# What a Nanobody Needs to Hold a Biotin-Pathway Esterase

The target is pimeloyl-ACP methyl ester carboxylesterase from Armatimonas, an enzyme of biotin synthesis. The binder is a nanobody, a single antibody domain that reaches its target mainly through three loops, CDR1 to CDR3.

Target sequence: MKSLILLPGMNGKTSLYARVRPHFPELITPEWIEPEVNEPLVDYARRFAETLRPQITEPCMLGGTSFGGMVAHELAAALGLGSCLLISTVRTPAELPPDWQALRHLTVAGEEALWGQPRFKTRFLCWAAWATLTWELSDGAAAVETRLLHGDLDRTFPLECVQPDQVVVGGGHVLPMTHPEAVVAFISQSRFPSLEA

Starting nanobody: DVQLVESGGGVVQPGGSLRLSCVASGYDIDFLSSGWYRQAPGKEREKVAHIFPGFFASYADSAKGRFTISRDESKNTVYLQMNSLRPEDTAAYYCRADLDNTDTPYWGQGTLVTVSS

Co-folded model of the target and the binder:
Amino acid sequence: MKSLILLPGMNGKTSLYARVRPHFPELITPEWIEPEVNEPLVDYARRFAETLRPQITEPCMLGGTSFGGMVAHELAAALGLGSCLLISTVRTPAELPPDWQALRHLTVAGEEALWGQPRFKTRFLCWAAWATLTWELSDGAAAVETRLLHGDLDRTFPLECVQPDQVVVGGGHVLPMTHPEAVVAFISQSRFPSLEA
Amino acid sequence: DVQLVESGGGVVQPGGSLRLSCVASGYDIDFLSSGWYRQAPGKEREKVAHIFPGFFASYADSAKGRFTISRDESKNTVYLQMNSLRPEDTAAYYCRADLDNTDTPYWGQGTLVTVSS
């Protein structure tokens, strides 16, 4: 029938969607696969698509939160899906906040430049930060129709950096945990495009 | 619903080190925006370090280069590693957390750090 795939954030914890899951029996929350060394985000998304392809039943809806939104955007292109649901994320690298932009000079030597930073406890986090900072939106992803749900109090990706289709007043960076009904409504509205105003 | 318990304070000589711990309950620390504040006698409470969901950390100028904030998800704990301590670091240190908005911050009871020569 229909598949719904929602990708987690950098921490990989699919419990992010625990309060959303009861509303969507078809929900699949994949775990991250191990990245190759210095694998660009676009290449990772294409390789990830091949692991997910057997689980997809069309029509399929794909989305993600935060880092998962960036990967979902490129993944939609790799899977040939025309649309993608974005939650608490940026649509393009240009929308990354100035603090992120300032870190780009550290990426020239690869993900190793981030090893030894105390806040990146795992190799996956070092890679994900590097992949985010070196991300260039693919031509395929640029053609994907995106809808963005964003909180006005998100301190990771401030509202001024992004152009959301829907804003959650009082919402922060982890909307699926704090505002599950807004996320459920957002997903449900997107499943029935004929109900758009 | 978030409860925060600090520990690791004490008396230390100048140049010494301490590691403060803040154990959270009621919510997974990896989804919290959390940090450390301090209040010296007669002064206002001030930010020391803050860590957001993901990997960004922010430090007060007085803490940069000496203090490091980190998380351990297996223990649901936020740490503040304080090195090269000075007498002006003497304060009550408070853990703060929120669900990534400022309307509902949670605070611990505090842990006292005394740096004396």

Residues are numbered sequentially along each chain, not by an antibody scheme. Structures and outcomes alike are computed, read from predicted complexes and judged at the interface; nothing here is measured.

The site on the target mixes grease and charge. M10, W100, F120 and A129 form a hydrophobic patch, met by the nanobody's F55 in CDR2. L16 and M177 form another, beside K13, where F31 of CDR1 sits with D28 and D30 close by. R155 is the central positive charge, facing D98 and D100 of CDR3. Each mutant below is built on the running best, which at first is the starting nanobody.

## S to Y at position 33, N to L at position 101

Q: Relative to the running best, would S to Y at position 33 (CDR1) together with N to L at position 101 (CDR3) be expected to raise or lower binding to the target?

A: Neither; predicted binding stays about the same, and the running best stands. S33 hydrogen-bonds to the target's R155. Y33 instead bonds to D154 and to the backbone of R155 and T156, and packs against R155 and H173. At 101, the asparagine's hydrogen bond to the backbone of G170 gives way to leucine packing on T178. Gains and losses probably offset, since F56 also loses its contact with D99.

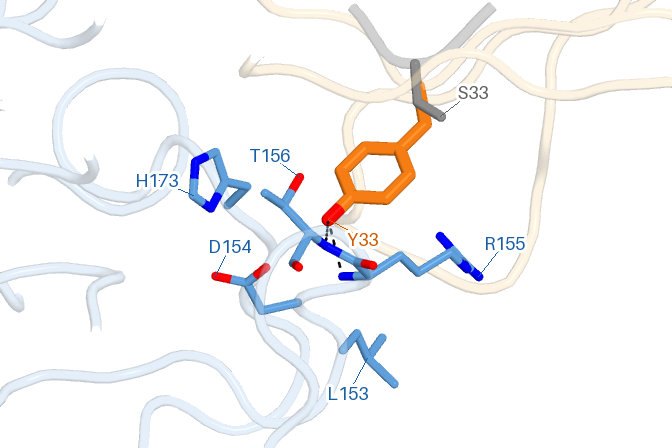
S to Y at position 33, with target residues L153, D154, R155, T156 and H173; the old side chain is gray, the new one orange and the target's residues blue. The close-ups each come from a single predicted structure, whose polar contacts are dashed; a bond that most other predictions lack is treated as absent in the text.

## L to V at position 99, D to S at position 100, D to E at position 103

Q: Could this CDR3 trio, L to V at 99, D to S at 100 and D to E at 103, weaken the interaction with the target?

A: Unlikely; the prediction stays similar, and the running best is kept. V99 is smaller than leucine and hardly reaches T178. D100 has a salt bridge with R155; S100 has none, but hydrogen-bonds to T178 and to the backbone of G172. Position 103 has no steady contact either way. The new hydrogen bonds may make up for the lost charge pairing, though three replacements together cannot show that.

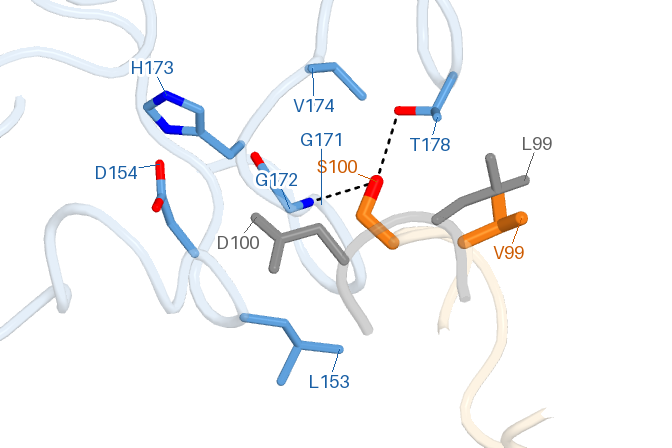
L to V at position 99 and D to S at position 100, near target residues L153, D154, G171, G172, H173, V174 and T178.

## A to T at position 57, L to F at position 99

Q: Do A to T at position 57 (CDR2) and L to F at position 99 (CDR3) leave predicted binding unchanged?

A: No, it goes up, and both replacements join the running best. A57 makes only slight contact with the target's R119, while T57 packs against it and hydrogen-bonds to it. F99 keeps leucine's packing on T178 with a larger, aromatic side chain. More contact surface at both positions is a plausible reason, but the pair was tried together, so neither earns the credit alone.

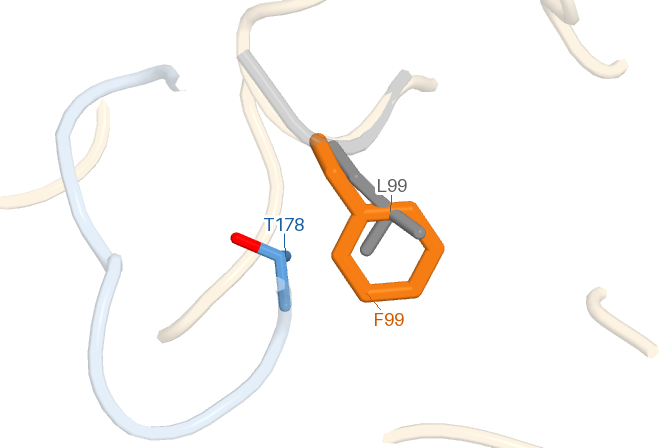
L to F at position 99, beside target residue T178.

## D to P at position 30, F to Y at position 55, D to S at position 100

Q: Relative to the running best, would D to P at 30, F to Y at 55 and D to S at 100 be expected to raise or lower binding?

A: Lower it, by a large margin in the prediction, so all three are dropped. The model cannot place this mutant with confidence, so only the old contacts can be read. D30 pairs with K13, F55 fills the patch of M10, W100, F120 and A129, and D100 pairs with R155. Proline and serine carry no charge to replace the two aspartates, which may be part of the problem.

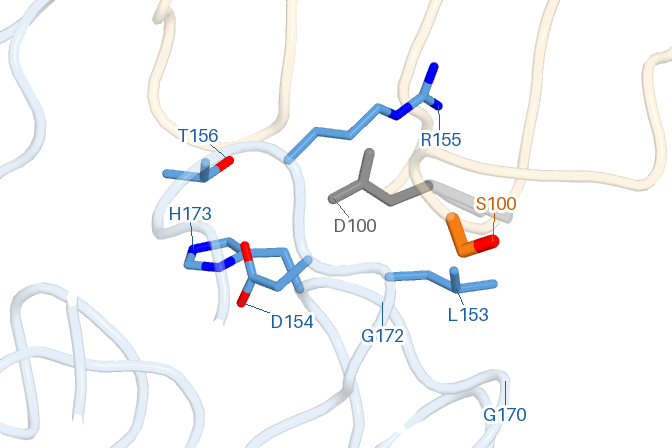
D to S at position 100, laid onto the earlier design's pose, with target residues L153, D154, R155, T156, G170, G172 and H173.

## F to I at position 52, D to N at position 98, D to N at position 100

Q: Could F to I at position 52, D to N at 98 and D to N at 100 weaken the interaction with the target?

A: Yes, the prediction is far weaker, and the running best is unchanged. All three old side chains meet the target's R155: F52 by packing, D98 and D100 by salt bridges. Asparagine is close to aspartate in size but neutral, so R155 likely loses both of its charge partners at once. The mutant's own placement is too uncertain to say more.

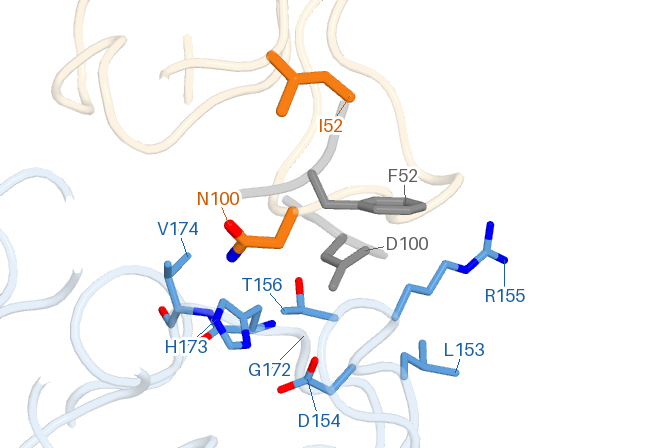
F to I at position 52 and D to N at position 100, near target residues L153, D154, R155, T156, G172, H173 and V174.

## S to G at position 33, F to K at position 52, F to W at position 55

Q: Do S to G at 33, F to K at 52 and F to W at 55 leave predicted binding unchanged?

A: No, it drops steeply, and none of the three is carried forward. Glycine has no side chain to keep S33's hydrogen bond to R155. F52 packs on that same arginine, so a lysine there would bring positive charge toward positive charge, a likely handicap. W55 replaces the phenylalanine in the hydrophobic patch, but without a reliable pose its share of the loss stays unknown.

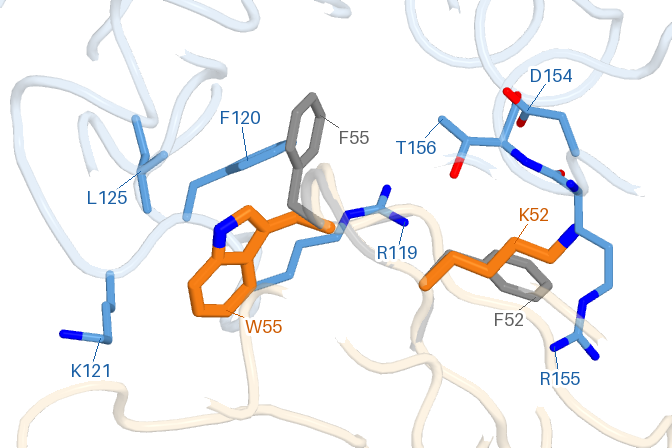
F to W at position 55 and F to K at position 52, laid onto the earlier design's pose, with target residues R119, F120, K121, L125, D154, R155 and T156.

## F to D at position 31, F to I at position 56, T to S at position 57

Q: Relative to the running best, would F to D at 31, F to I at 56 and T to S at 57 be expected to raise or lower binding?

A: Lower it, and far so by prediction; the running best holds. F31 packs on K13, L16 and M177, and F56 on P97, D99, W100 and T156. An aspartate at 31 could suit K13 but not the greasy L16 and M177, a likely cost. Isoleucine at 56 also gives up an aromatic ring near W100. No dependable pose emerges to separate these effects.

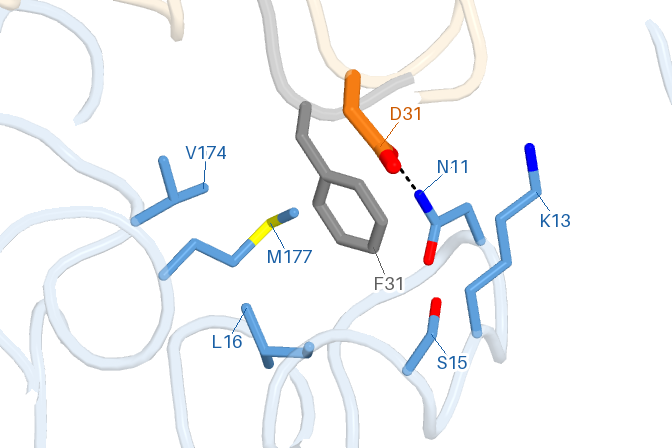
F to D at position 31, facing target residues N11, K13, S15, L16, V174 and M177.

## D to E at position 28, F to K at position 31, D to E at position 100

Q: Could D to E at 28, F to K at 31 and D to E at 100 weaken the interaction with the target?

A: Yes, the model expects a much weaker mutant, and the running best remains. Both glutamates keep the negative charge of the aspartates that pair with K13 and R155, only on a longer side chain. The lysine is the sharper change: it swaps a hydrophobic ring for a positive charge beside the target's own K13, which likely repels it. The new contacts cannot be read with confidence.

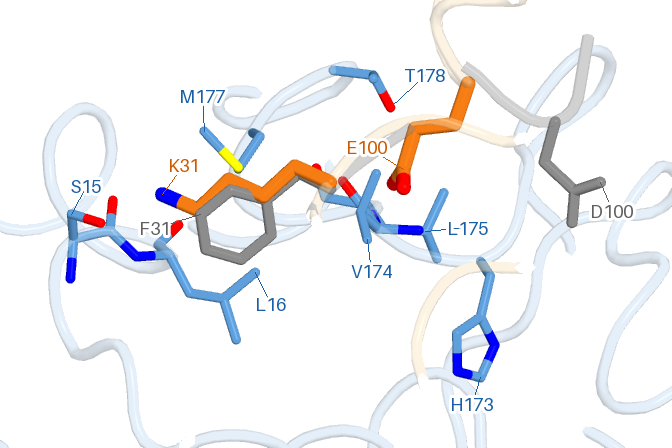
D to E at position 100 and F to K at position 31, laid onto the earlier design's pose, with target residues S15, L16, H173, V174, L175, M177 and T178.

## D to T at position 28, F to D at position 31, T to E at position 57

Q: Do D to T at 28, F to D at 31 and T to E at 57 leave predicted binding unchanged?

A: No, it falls a long way, and all three are set aside. D28 holds a salt bridge with K13 that a neutral threonine cannot form. Aspartate at 31 again puts charge where a ring had met L16 and M177, a likely weakness. E57 might have attracted R119, but the model gives no trustworthy pose in which to see it.

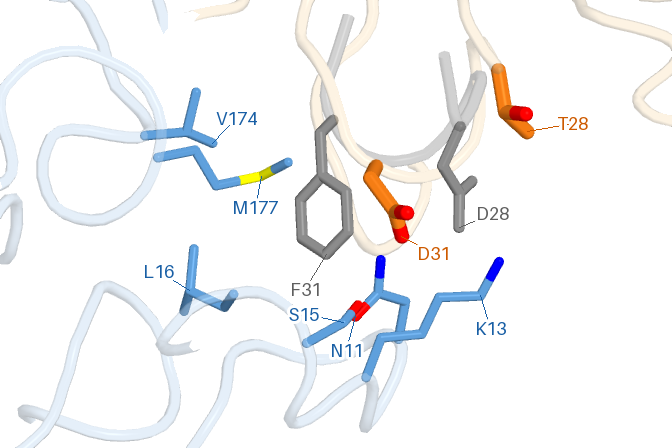
F to D at position 31 and D to T at position 28, near target residues N11, K13, S15, L16, V174 and M177.

## F to W at position 31, F to Y at position 52, T to S at position 104

Q: Relative to the running best, would F to W at 31, F to Y at 52 and T to S at 104 be expected to raise or lower binding?

A: Raise it, the prediction says, and all three enter the running best. W31 keeps phenylalanine's contacts with K13, L16 and M177 and adds N11 and V174. Y52 still packs on R155, and position 104 has no steady contact before or after. The wider reach of tryptophan may help, though Y27 and D30 each lose a contact nearby and the three changes were not separated.

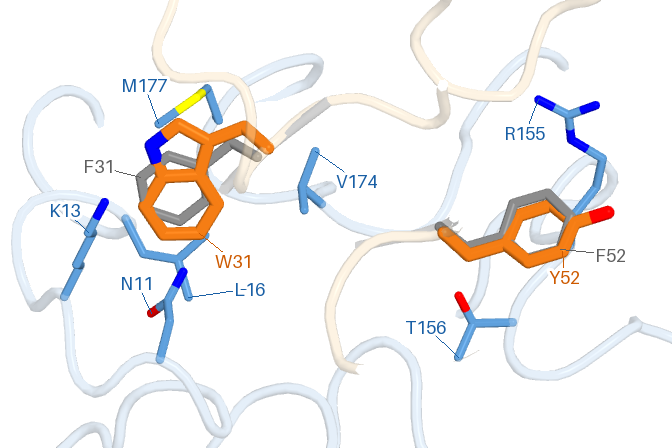
F to W at position 31 and F to Y at position 52, with target residues N11, K13, L16, R155, T156, V174 and M177.

## P to L at position 53, F to W at position 55

Q: Could P to L at position 53 and F to W at position 55, both in CDR2, weaken the interaction with the target?

A: Yes, very much so in the prediction, and the running best stands. W55 still packs on M10 and W100 but no longer on F120 or A129; its backbone gains a hydrogen bond to R119. L53 trades V174 for H173. Tryptophan is probably too bulky to fill the patch as phenylalanine does, though the leucine may share the blame.

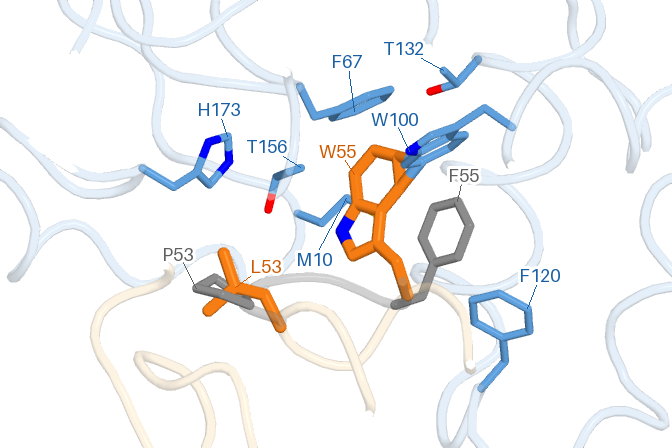
F to W at position 55 and P to L at position 53, near target residues M10, F67, W100, F120, T132, T156 and H173.

## W to F at position 31, T to P at position 102, P to I at position 105

Q: Do W to F at 31, T to P at 102 and P to I at 105 leave predicted binding unchanged?

A: No, it goes up, and all three are carried forward. Phenylalanine returns to position 31, keeping K13, L16, V174 and M177 and losing only N11. Around it, Y27 regains M177, D28 packs on K13 and D30 regains N11. P102 makes slight contact at most, and I105 has none that is steady. The smaller ring may leave its neighbors more room, but the contacts do not settle which replacement matters.

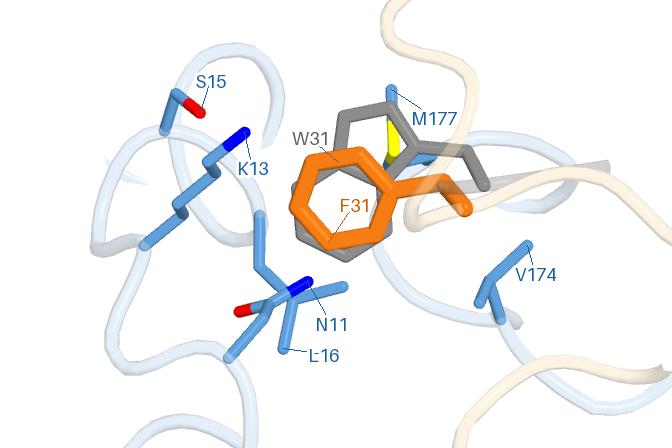
W to F at position 31, among target residues N11, K13, S15, L16, V174 and M177.

## I to L at position 51, Y to V at position 52, F to R at position 55

Q: Relative to the running best, would I to L at 51, Y to V at 52 and F to R at 55 be expected to raise or lower binding?

A: Lower it, by a wide margin in the prediction, so the running best is kept. R55 gains a salt bridge with D99 and hydrogen bonds around R119, R155 and T156, yet gives up M10, W100, F120 and A129. V52 loses the packing on R155, and position 51 has no steady contact. New polar bonds probably do not repay an emptied hydrophobic patch.

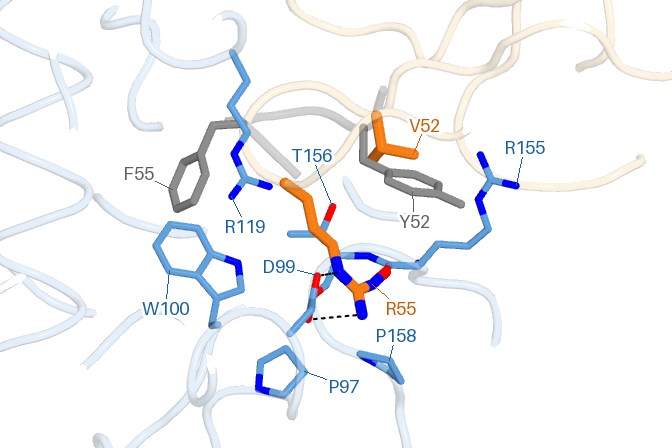
F to R at position 55 and Y to V at position 52, with target residues P97, D99, W100, R119, R155, T156 and P158.

## D to E at position 98, D to V at position 100

Q: Could D to E at 98 and D to V at 100, both in CDR3, weaken the interaction with the target?

A: Yes, the predicted loss is large, and neither is kept. E98 preserves the salt bridge with R155. D100 has its own salt bridge there, plus hydrogen bonds to the backbone of R155 and H173; V100 has none of these and packs on L153 instead. An uncharged, nonpolar side chain is likely a poor partner for R155, though the change at 98 is not ruled out.

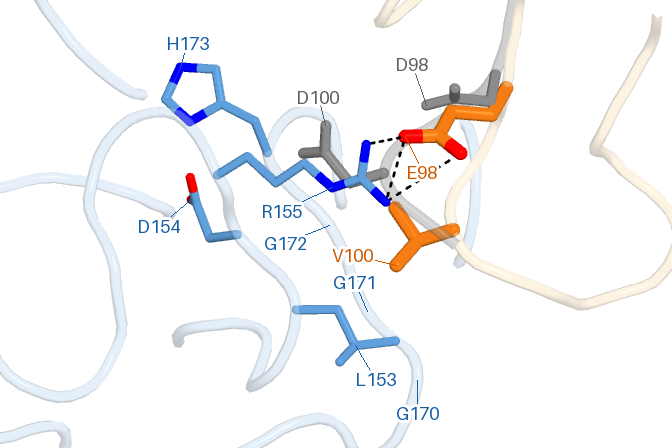
D to V at position 100 and D to E at position 98, near target residues L153, D154, R155, G170, G171, G172 and H173.

## F to P at position 55, T to A at position 57, D to E at position 100

Q: Do F to P at 55, T to A at 57 and D to E at 100 leave predicted binding unchanged?

A: No, it goes down sharply, and the running best remains as it was. P55 still touches M10 and F120 but loses W100 and A129. A57 barely meets R119. E100 keeps its hydrogen bonds to the backbone of R155 and H173, but the salt bridge with R155 is gone. The loss of the aromatic ring at 55 is a likely contributor, not a proven sole cause.

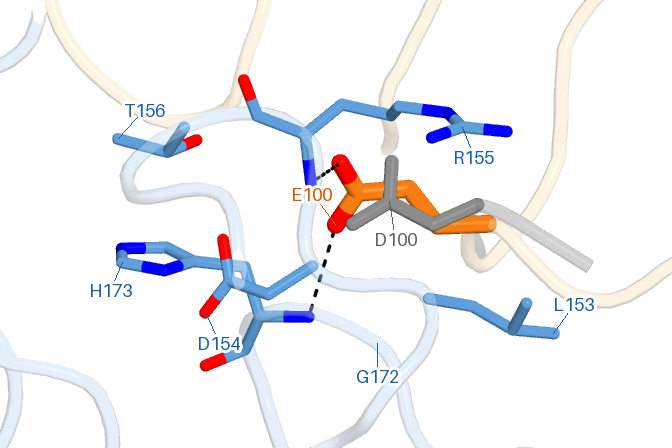
D to E at position 100, with target residues L153, D154, R155, T156, G172 and H173.

## The best design overall

The best design is the mutant that brought F31, P102 and I105, on top of T57, F99, Y52 and S104 from earlier rounds. It is predicted to bind far better than the starting nanobody.

Final nanobody: DVQLVESGGGVVQPGGSLRLSCVASGYDIDFLSSGWYRQAPGKEREKVAHIYPGFFTSYADSAKGRFTISRDESKNTVYLQMNSLRPEDTAAYYCRADFDNPDSIYWGQGTLVTVSS

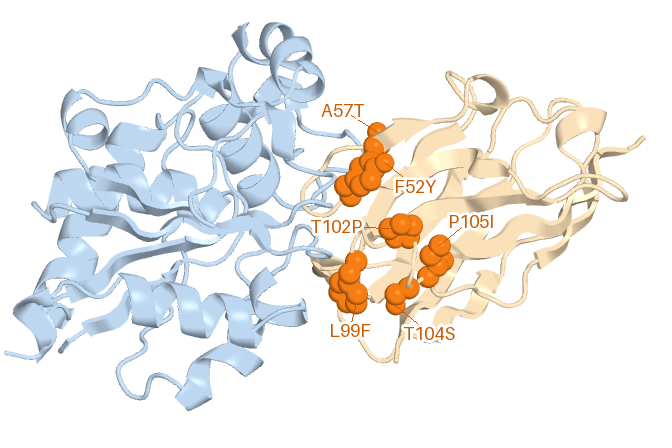
The whole final complex, target pale blue and nanobody pale orange, with side chains that differ from the start as orange spheres.

## What this target wants from a binder

The predictions favor phenylalanine at position 55, set into M10, W100, F120 and A129. Tyrosine, tryptophan, arginine and proline there all came with large losses, though always alongside other replacements. Position 31 favors an aromatic side chain against L16 and M177: phenylalanine and tryptophan both appear in improved designs, while aspartate and lysine appear only in much weaker ones. Position 52 likewise favors an aromatic over R155, with isoleucine, lysine and valine all in losing company.

Negative charge suits the target's basic residues. D28 and D30 face K13, while D98 and D100 face R155. Aspartate at 100 looks the safest choice, but the evidence is not uniform: serine there was neutral in the starting background and part of a large loss later. Glutamate at 98 keeps its salt bridge, yet was tried only in a losing pair.

At the edges, threonine at 57 against R119 and phenylalanine at 99 against T178 arrived together in an improved design, so their separate worth is open. What the predictions advise against is putting charge into the hydrophobic patches, placing lysine near K13 or R155, and trading the ring at 55 for new polar bonds.